# Designing a minibinder against shikimate kinase

The starting design is a 68-residue minibinder whose three helices all touch its target, shikimate kinase from Eubacteriales.

Target sequence: MKDNIILIGFMGTGKTTISHELSKLTGYKEIDTDQYVEEKEGLSIPDLFSKHGEEYFRDLETKALTDLQNINHIIISCGGGIVLRDKNVELLKCKGQIVLLTALPETILERVKENQDRPILRNNMNLPFIEELMNKRKDKYLSVADIIIETDNKDITAIAKEILSKVNFTLPSQFTTTNSQENLP

Starting binder sequence: MEKEEIEKLFDKVDMLLVELKKIAGPDSWWMYYMIYSKLVKSKNLSPESLEKFIEYLERVLKEYEAKQ

Predicted complex (target, then binder):
Amino acid sequence: MKDNIILIGFMGTGKTTISHELSKLTGYKEIDTDQYVEEKEGLSIPDLFSKHGEEYFRDLETKALTDLQNINHIIISCGGGIVLRDKNVELLKCKGQIVLLTALPETILERVKENQDRPILRNNMNLPFIEELMNKRKDKYLSVADIIIETDNKDITAIAKEILSKVNFTLPSQFTTTNSQENLP
Amino acid sequence: MEKEEIEKLFDKVDMLLVELKKIAGPDSWWMYYMIYSKLVKSKNLSPESLEKFIEYLERVLKEYEAKQ
Repeated sequence: MKDNIILIGFMGTGKTTISHELSKLTGYKEIDTDQYVEEKEGLSIPDLFSKHGEEYFRDLETKALTDLQNINHIIISCGGGIVLRDKNVELLKCKGQIVLLTALPETILERVKENQDRPILRNNMNLPFIEELMNKRKDKYLSVADIIIETDNKDITAIAKEILSKVNFTLPSQFTTTNSQENLP
Repeated sequence: MEKEEIEKLFDKVDMLLVELKKIAGPDSWWMYYMIYSKLVKSKNLSPESLEKFIEYLERVLKEYEAKQ
């Protein structure tokens, strides 16, 4: 059954905010893979990297997807690097439809710089870098995505409704008085 | 702890990330940048956590330099 909604894309495309809106509209529960890993390990991601290195963290991402493989009616917000490991893509494709959220390079840059307090690093994060990164990931994102959603100049509710018009989803039974209008009192 | 002491640790991370940008690919540098952003906003931010991250970045930089 492929009724989960899987969000991928760069920081700055609004995955978290869109996930919240989708949850409101569908009743699906939200799972953020970064948060899941941190909760299972009892360590923040920076601490995981510092103590155990990158490959250990990537293995935990794969384990998170394995743990989720039999759960339905969820929205999975994926960490930015999750699709770069082919095993993770296989696990995601078995669980639901993959929605790539996109934004203009300028939009991504603005949002990433807002989240960085160090001027030297803000100055090193620039449009040529963002464009280079996006170009390097473009083929991978396009090959794994079932649906592509452009987020610029749209409000969050409009984006969520556009996603729902293109994916297969079901309301959980606890939210429906199924066909209640068909069962007129 | 003095603000001046923790700022030196931040400066050291900044320098390491600038050096890594010169030799790491965009995917790798994006990852280090984003991890640092999460650390700075973390409730676990401390001189110890910064020192451990510095040690990690120093190991990563040495690995890249060894490949040259």

The binder's first helix lays acidic side chains against the target's Arg118. Its second helix meets a largely nonpolar surface that includes the target's Val112, Leu121, Met125 and Phe129, and continues past Pro46 and Phe49. The third touches the target's Phe49 and Ser50.

All structures and effects here are computed predictions, not measurements. Each design changes the incumbent, the best design so far, and replaces it only if predicted to bind more tightly.

## Trp30 to Phe

The binder's Trp30 lies among the target's Phe10, Val112, Met125, Phe129, Ile130 and Leu133. What does a smaller ring do here?

The design is predicted to bind more tightly, and Phe30 is carried forward. It gives up the target's Phe10 and Ile130, but the binder's Tyr33 gains hydrogen bonds to the target's Val112 backbone and Gln116. The smaller ring may let the helix settle into place.

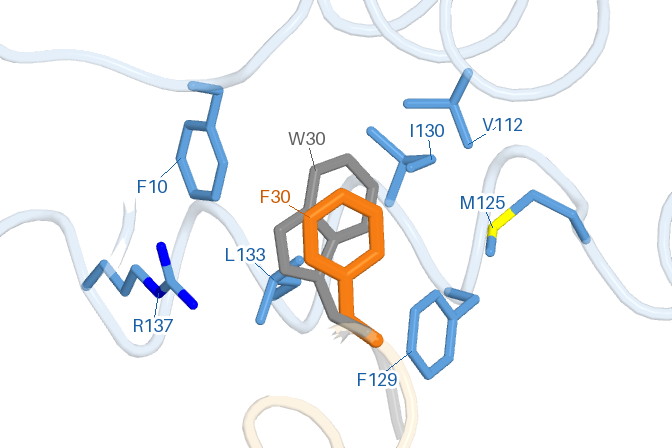
Trp30 to Phe beside the target's Val112, Met125, Phe129 and Leu133, with the old side chain gray, the new one orange and target residues blue. Only one of the repeated predictions is pictured each time, with dashes for its possible hydrogen bonds; the description keeps to bonds found in a majority of the models.

## Ile35 to Met, Lys52 to Leu

The binder's Ile35 rests on the target's Pro46 and Phe49, while its Lys52 grazes Ser50. How do methionine and leucine fare?

Predicted binding is far weaker. Met35 also reaches the target's Ile45 and Leu52 stays peripheral, but the binder's Tyr33 loses its hydrogen bonds. The longer methionine may displace the helix, though either change could be responsible.

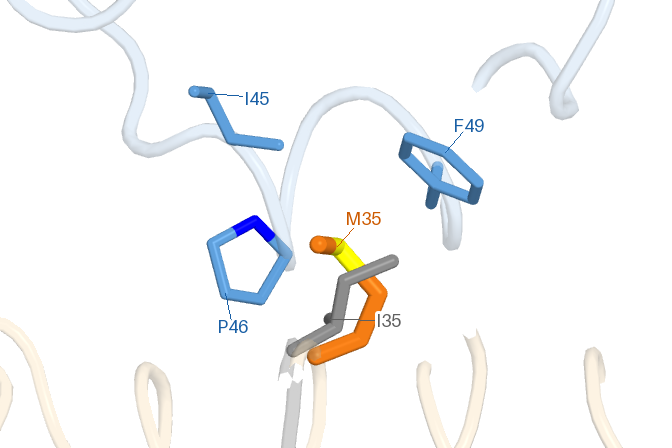
Ile35 to Met, with the target's Ile45, Pro46 and Phe49.

## Asp14 to Asn, Met31 to Leu

The binder's Asp14 forms a salt bridge with the target's Arg118 and touches Ile120; its Met31 meets Phe49 and Glu54. What follows from these similar-sized replacements?

This design is predicted to bind much more weakly. Leu31 keeps the same partners, but neutral Asn14 leaves the target's Arg118, and the binder's Asp11 loses its bridge too. The missing charge is a plausible, unisolated cause.

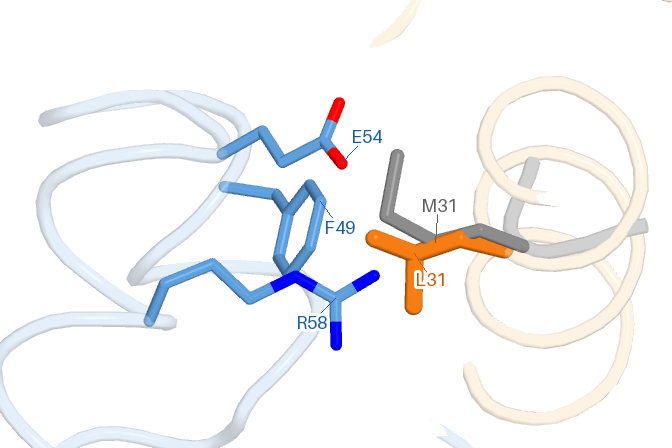
Met31 to Leu, with the target's Phe49, Glu54 and Arg58.

## Ile35 to Ala, Lys41 to His

The binder's Ile35 covers the target's Pro46 and Phe49, and its Lys41 touches Asn115 and pairs with Asp117. What happens when both shorten?

Binding is predicted to weaken. Ala35 keeps its neighbors but offers less nonpolar surface, and His41 makes a hydrogen bond to the target's Asp117 in place of the salt bridge. Either could contribute.

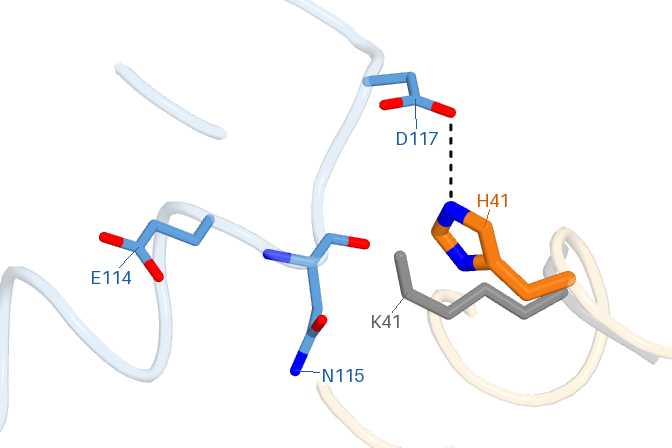
Lys41 to His, with the target's Glu114, Asn115 and Asp117.

## Phe10 to Glu, Pro26 to Leu

The binder's Phe10 leans on the target's Arg118, and its Pro26 on Phe129, Glu132 and Lys136. How does the interface take an acid and a leucine?

The pair is predicted to bind far more weakly. Glu10 bridges to the target's Arg118, but the binder's Glu7 loses its own bridge, while Leu26 trades the target's Lys136 for Leu133. The acids may compete, or removing proline may disturb the start of the second helix.

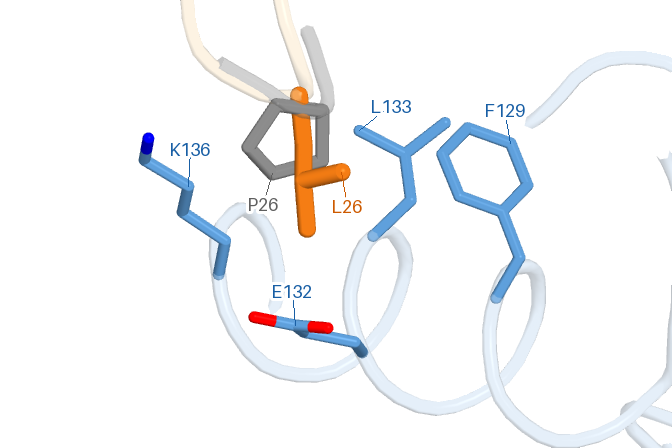
Pro26 to Leu, with the target's Phe129, Glu132, Leu133 and Lys136.

## Glu7 to Asn

The binder's Glu7 forms a salt bridge with the target's Arg118. What does a neutral amide do in its place?

Predicted binding becomes much weaker. Asn7 finds no lasting partner, and the binder's Tyr33 loses its hydrogen bonds. Glutamate's charge and reach probably help hold the whole binder in register.

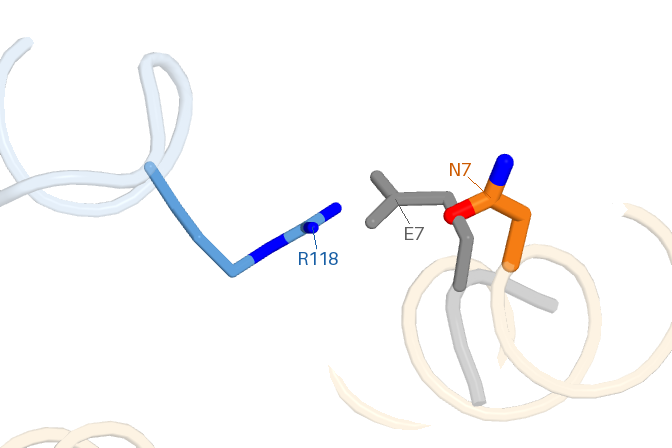
Glu7 to Asn, with the target's Arg118.

## Met34 to Glu

The binder's Met34 touches the target's Met11. How does a charge fare here?

The design is predicted to bind about as tightly as the incumbent, which stays. Glu34 still touches the target's Met11, perhaps through its carbon stem, so methionine seems dispensable.

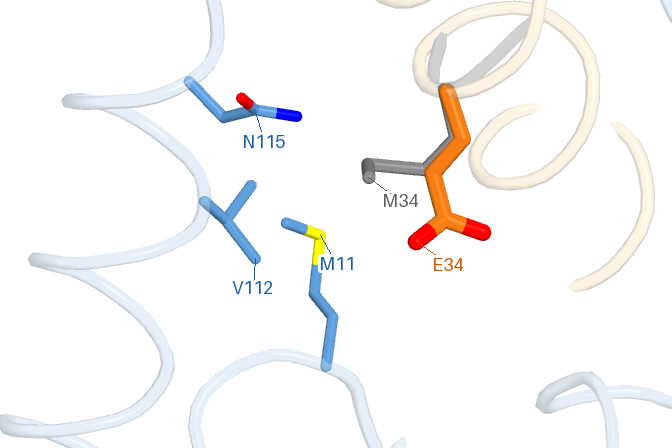
Met34 to Glu, with the target's Met11, Val112 and Asn115.

## Ser42 to Glu

The binder's Ser42 sits in a loop without a consistent target contact. What comes of a longer, acidic side chain?

Predicted binding hardly moves. Glu42 hydrogen-bonds to the target's Ser44 but approaches the like-charged Asp47, and the binder's Lys41 loses its salt bridge. Gains and losses may cancel.

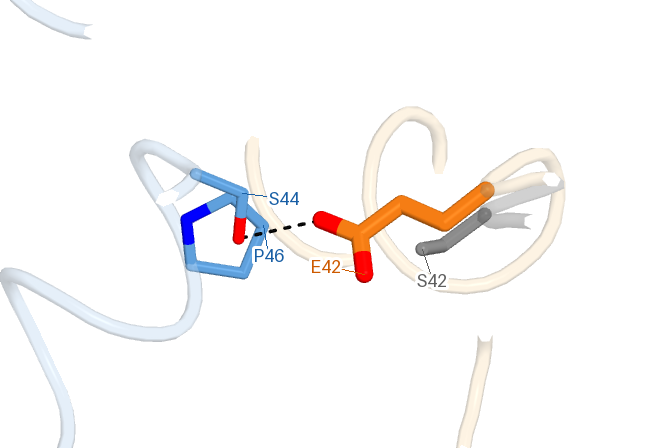
Ser42 to Glu, with the target's Ser44 and Pro46.

## Met34 to Val, Ile35 to Glu

The binder's Met34 meets the target's Met11, and its Ile35 meets Pro46 and Phe49. What if both change?

The result is predicted to bind more weakly, in a shifted pose. Val34 retains the target's Met11, but Glu35 loses Phe49. A charge probably suits this nonpolar patch poorly, although valine may share the cost.

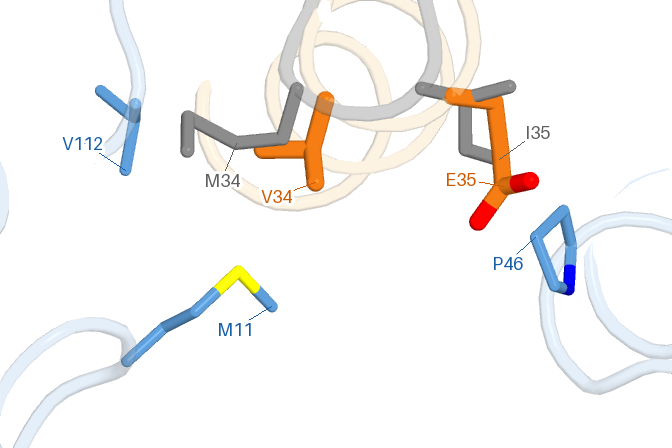
Met34 to Val and Ile35 to Glu, with the old binder laid onto the new pose by the target's Met11, Pro46 and Val112.

## Asp14 to Tyr, Met31 to Gln

The binder's Asp14 engages the target's Arg118 and Ile120, and its Met31 lies against Phe49 and Glu54. Where do a ring and an amide lead?

Far weaker binding is predicted, and the binder cannot be placed reliably, so its new contacts are unknown. Removing the acid at 14 again accompanies a large loss, but position 31 also changes both times.

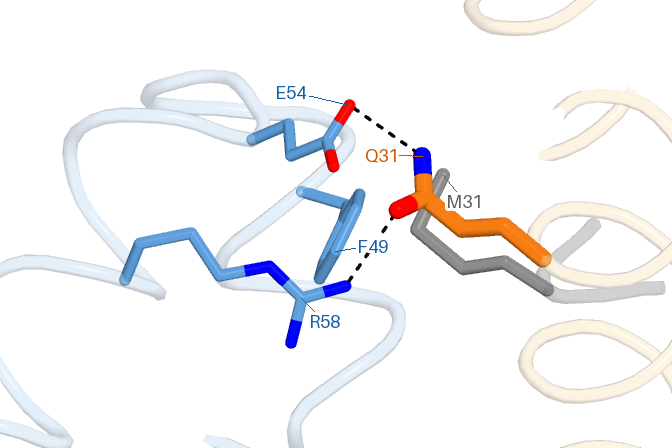
Met31 to Gln, with the target's Phe49, Glu54 and Arg58.

## Tyr33 to Leu

The binder's Tyr33 touches the target's Val112, Gln116, Leu121 and Met125, hydrogen-bonding to the Val112 backbone and, through its own backbone, to Gln116. How does leucine compare?

It is predicted to bind much more weakly. Leu33 keeps only the target's Leu121 and Met125, and the binder's Asp11 loses its bridge to Arg118. Tyrosine's long ring and hydroxyl probably anchor the helix in a way leucine cannot.

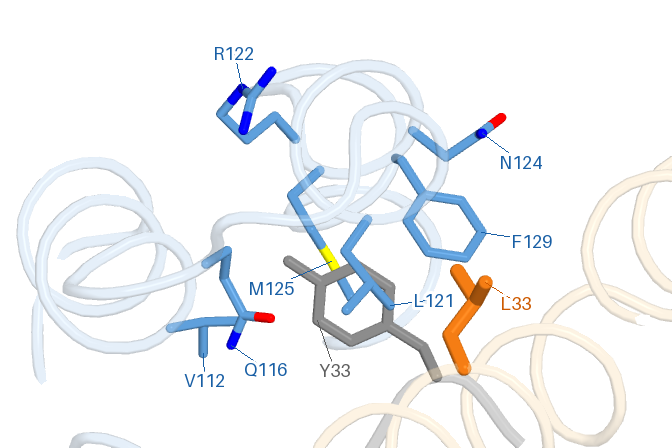
Tyr33 to Leu, with the target's Val112, Gln116, Leu121 and Met125.

## Glu7 to Ala, Phe30 to Leu

The binder's Glu7 pairs with the target's Arg118, and its Phe30 nestles among Val112, Met125, Phe129 and Leu133. What does trimming both do?

Predicted binding weakens sharply. Ala7 has no stable contact, and Leu30 leaves the target's Val112 and Met125 while gaining Met11. Replacing Glu7 alone was already costly, so leucine's share is unclear.

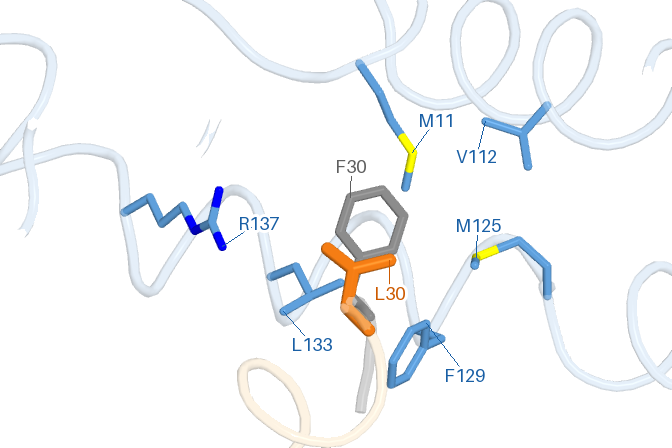
Phe30 to Leu, with the target's Met11, Val112, Met125, Phe129 and Leu133.

## Tyr33 to Ser, Tyr56 to Gly

The binder's Tyr33 spans the target's Val112, Gln116, Leu121 and Met125, and its Tyr56 covers Phe49 and Ser50. How does the design do with small residues there?

It is predicted to bind far more weakly. Both replacements only brush the target, and the binder's Glu7 and Asp11 lose their bridges to Arg118. Serine's hydroxyl presumably lacks tyrosine's reach, and glycine may also loosen the third helix.

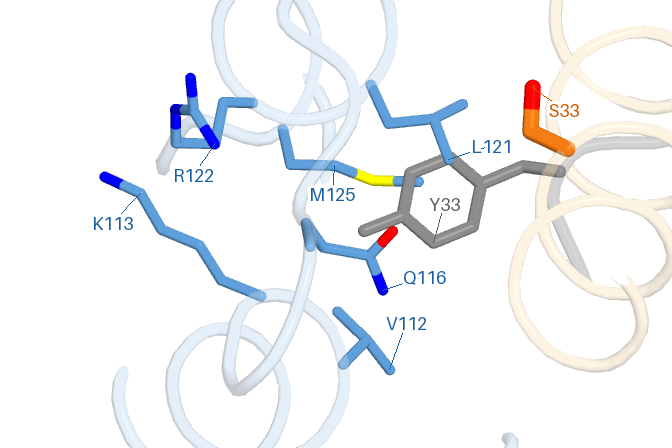
Tyr33 to Ser, with the target's Val112, Gln116, Leu121 and Met125.

## Tyr33 to Leu, Lys41 to His

The binder's Tyr33 hydrogen-bonds to the target's Val112 and Gln116, and its Lys41 meets Asn115 and Asp117. What do these replacements do together?

Much weaker binding is predicted. Leu33 again holds only the target's Leu121 and Met125, and His41 moves to Gln116. Leucine alone caused a large loss, so it probably accounts for this one.

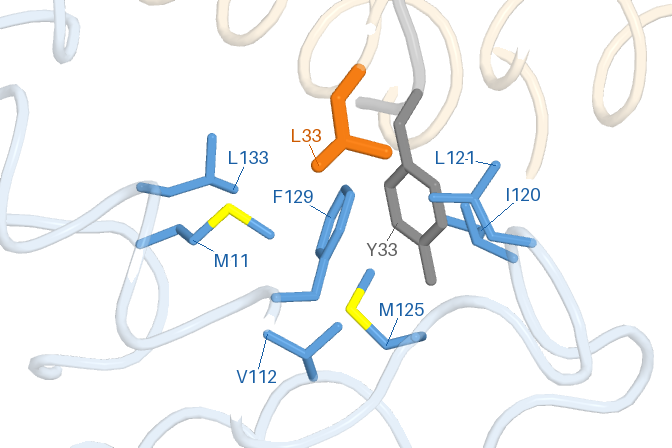
Tyr33 to Leu, with the target's Val112, Leu121, Met125 and Phe129.

## Leu39 to Val

The binder's Leu39 rests against the target's Pro46. What is the effect of a shorter branch?

Predicted binding is essentially unchanged. Val39 still reaches the target's Pro46, suggesting that a modest nonpolar side chain suffices.

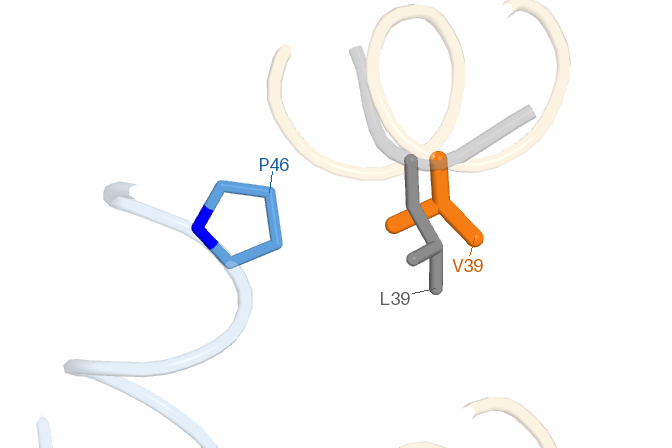
Leu39 to Val, with the target's Pro46.

## Asp27 to Glu, Ser49 to Arg

The binder's Asp27 touches the target's Leu133 and bridges to Arg137, while its Ser49 skims Asp47. What happens when both lengthen?

This design is predicted to bind more tightly, and both changes join Phe30 in the incumbent. Glu27 keeps the old contacts and now also lies along the target's Arg137. Arg49 forms a salt bridge with the target's Asp47 and a hydrogen bond with Ser44. Longer reach toward opposite charges probably helps, but neither change is tested alone.

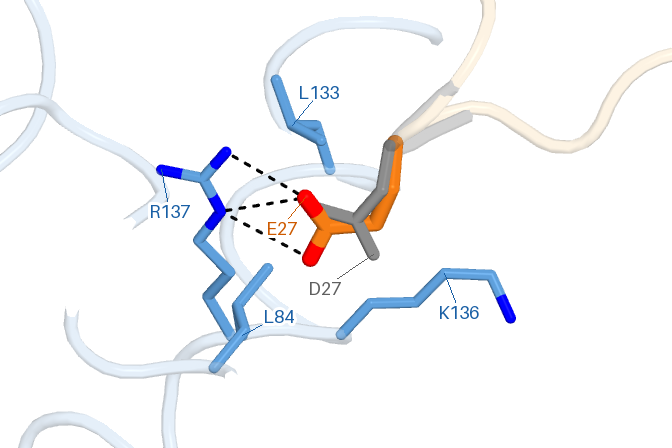
Asp27 to Glu, with the target's Leu133, Lys136 and Arg137.

## Ile35 to Val, Val40 to Ile

The binder's Ile35 sits on the target's Pro46 and Phe49, and its Val40 on Asp117 and Arg118. What does exchanging them do?

The design is predicted to bind about as tightly as the incumbent and is not kept. Both positions retain their partners, probably because both remain branched and nonpolar.

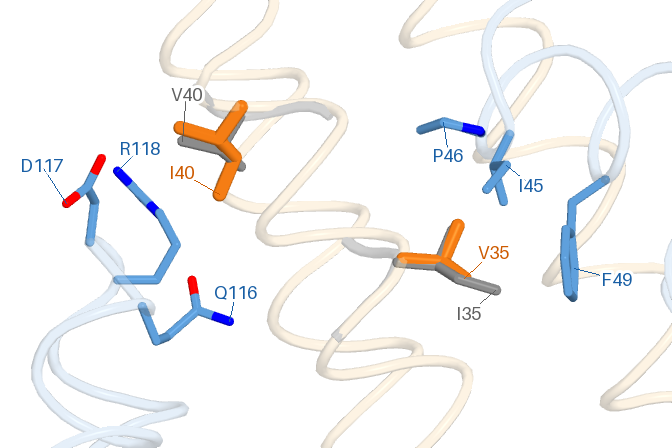
Ile35 to Val and Val40 to Ile, with the target's Pro46, Phe49, Asp117 and Arg118.

## Phe10 to Lys, Lys41 to His

The binder's Phe10 lies against the target's Arg118, and its Lys41 touches Asn115 and pairs with Asp117. How do lysine and histidine fare?

Predicted binding stays about level, so the incumbent stands. Lys10 remains against the target's Arg118 despite their like charges, and His41 hydrogen-bonds to Asp117 and the Asn115 backbone. Unless the effects cancel, histidine is tolerated, which points toward Ala35 in their earlier pairing.

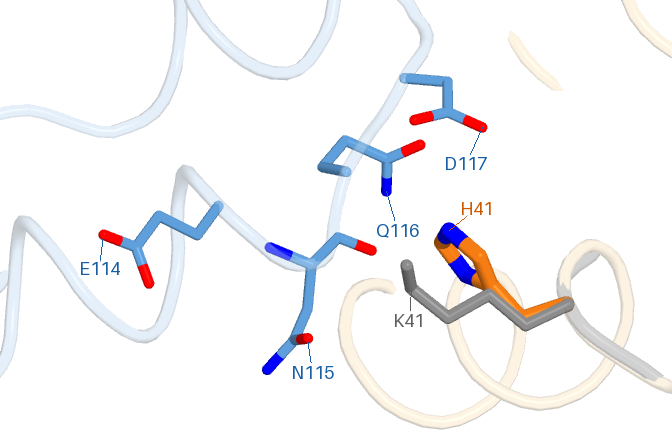
Lys41 to His, with the target's Asn115, Gln116 and Asp117.

## What the target wants

The best design carries Trp30 to Phe, Asp27 to Glu and Ser49 to Arg. It has a confidently modelled interface and is predicted to bind far more tightly than the start.

Final binder sequence: MEKEEIEKLFDKVDMLLVELKKIAGPESWFMYYMIYSKLVKSKNLSPERLEKFIEYLERVLKEYEAKQ

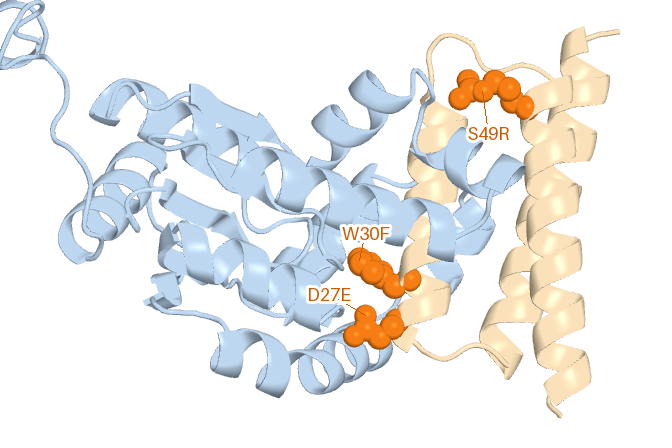
The final complex, with the target pale blue, the binder pale orange and side chains that differ from the start as orange spheres.

The predictions favor an aromatic center on the binder: phenylalanine over tryptophan at 30, against the target's Met125, Phe129 and Leu133, and tyrosine at 33, reaching the target's Val112 backbone. They favor acids around the target's Arg118, most clearly the binder's Glu7 and probably Asp14, alongside the untested Asp11. The binder's Glu27 and Arg49 are favored as a pair, facing the target's Arg137 and Asp47.

Binder position 35 appears to want isoleucine or valine over the target's Pro46 and Phe49, while positions 34 and 39 to 42 accept some variation. The predictions argue against shrinking the binder's Tyr33 or neutralizing Glu7 and, less conclusively, against replacing Asp14 or putting a tiny, long or charged side chain at 35.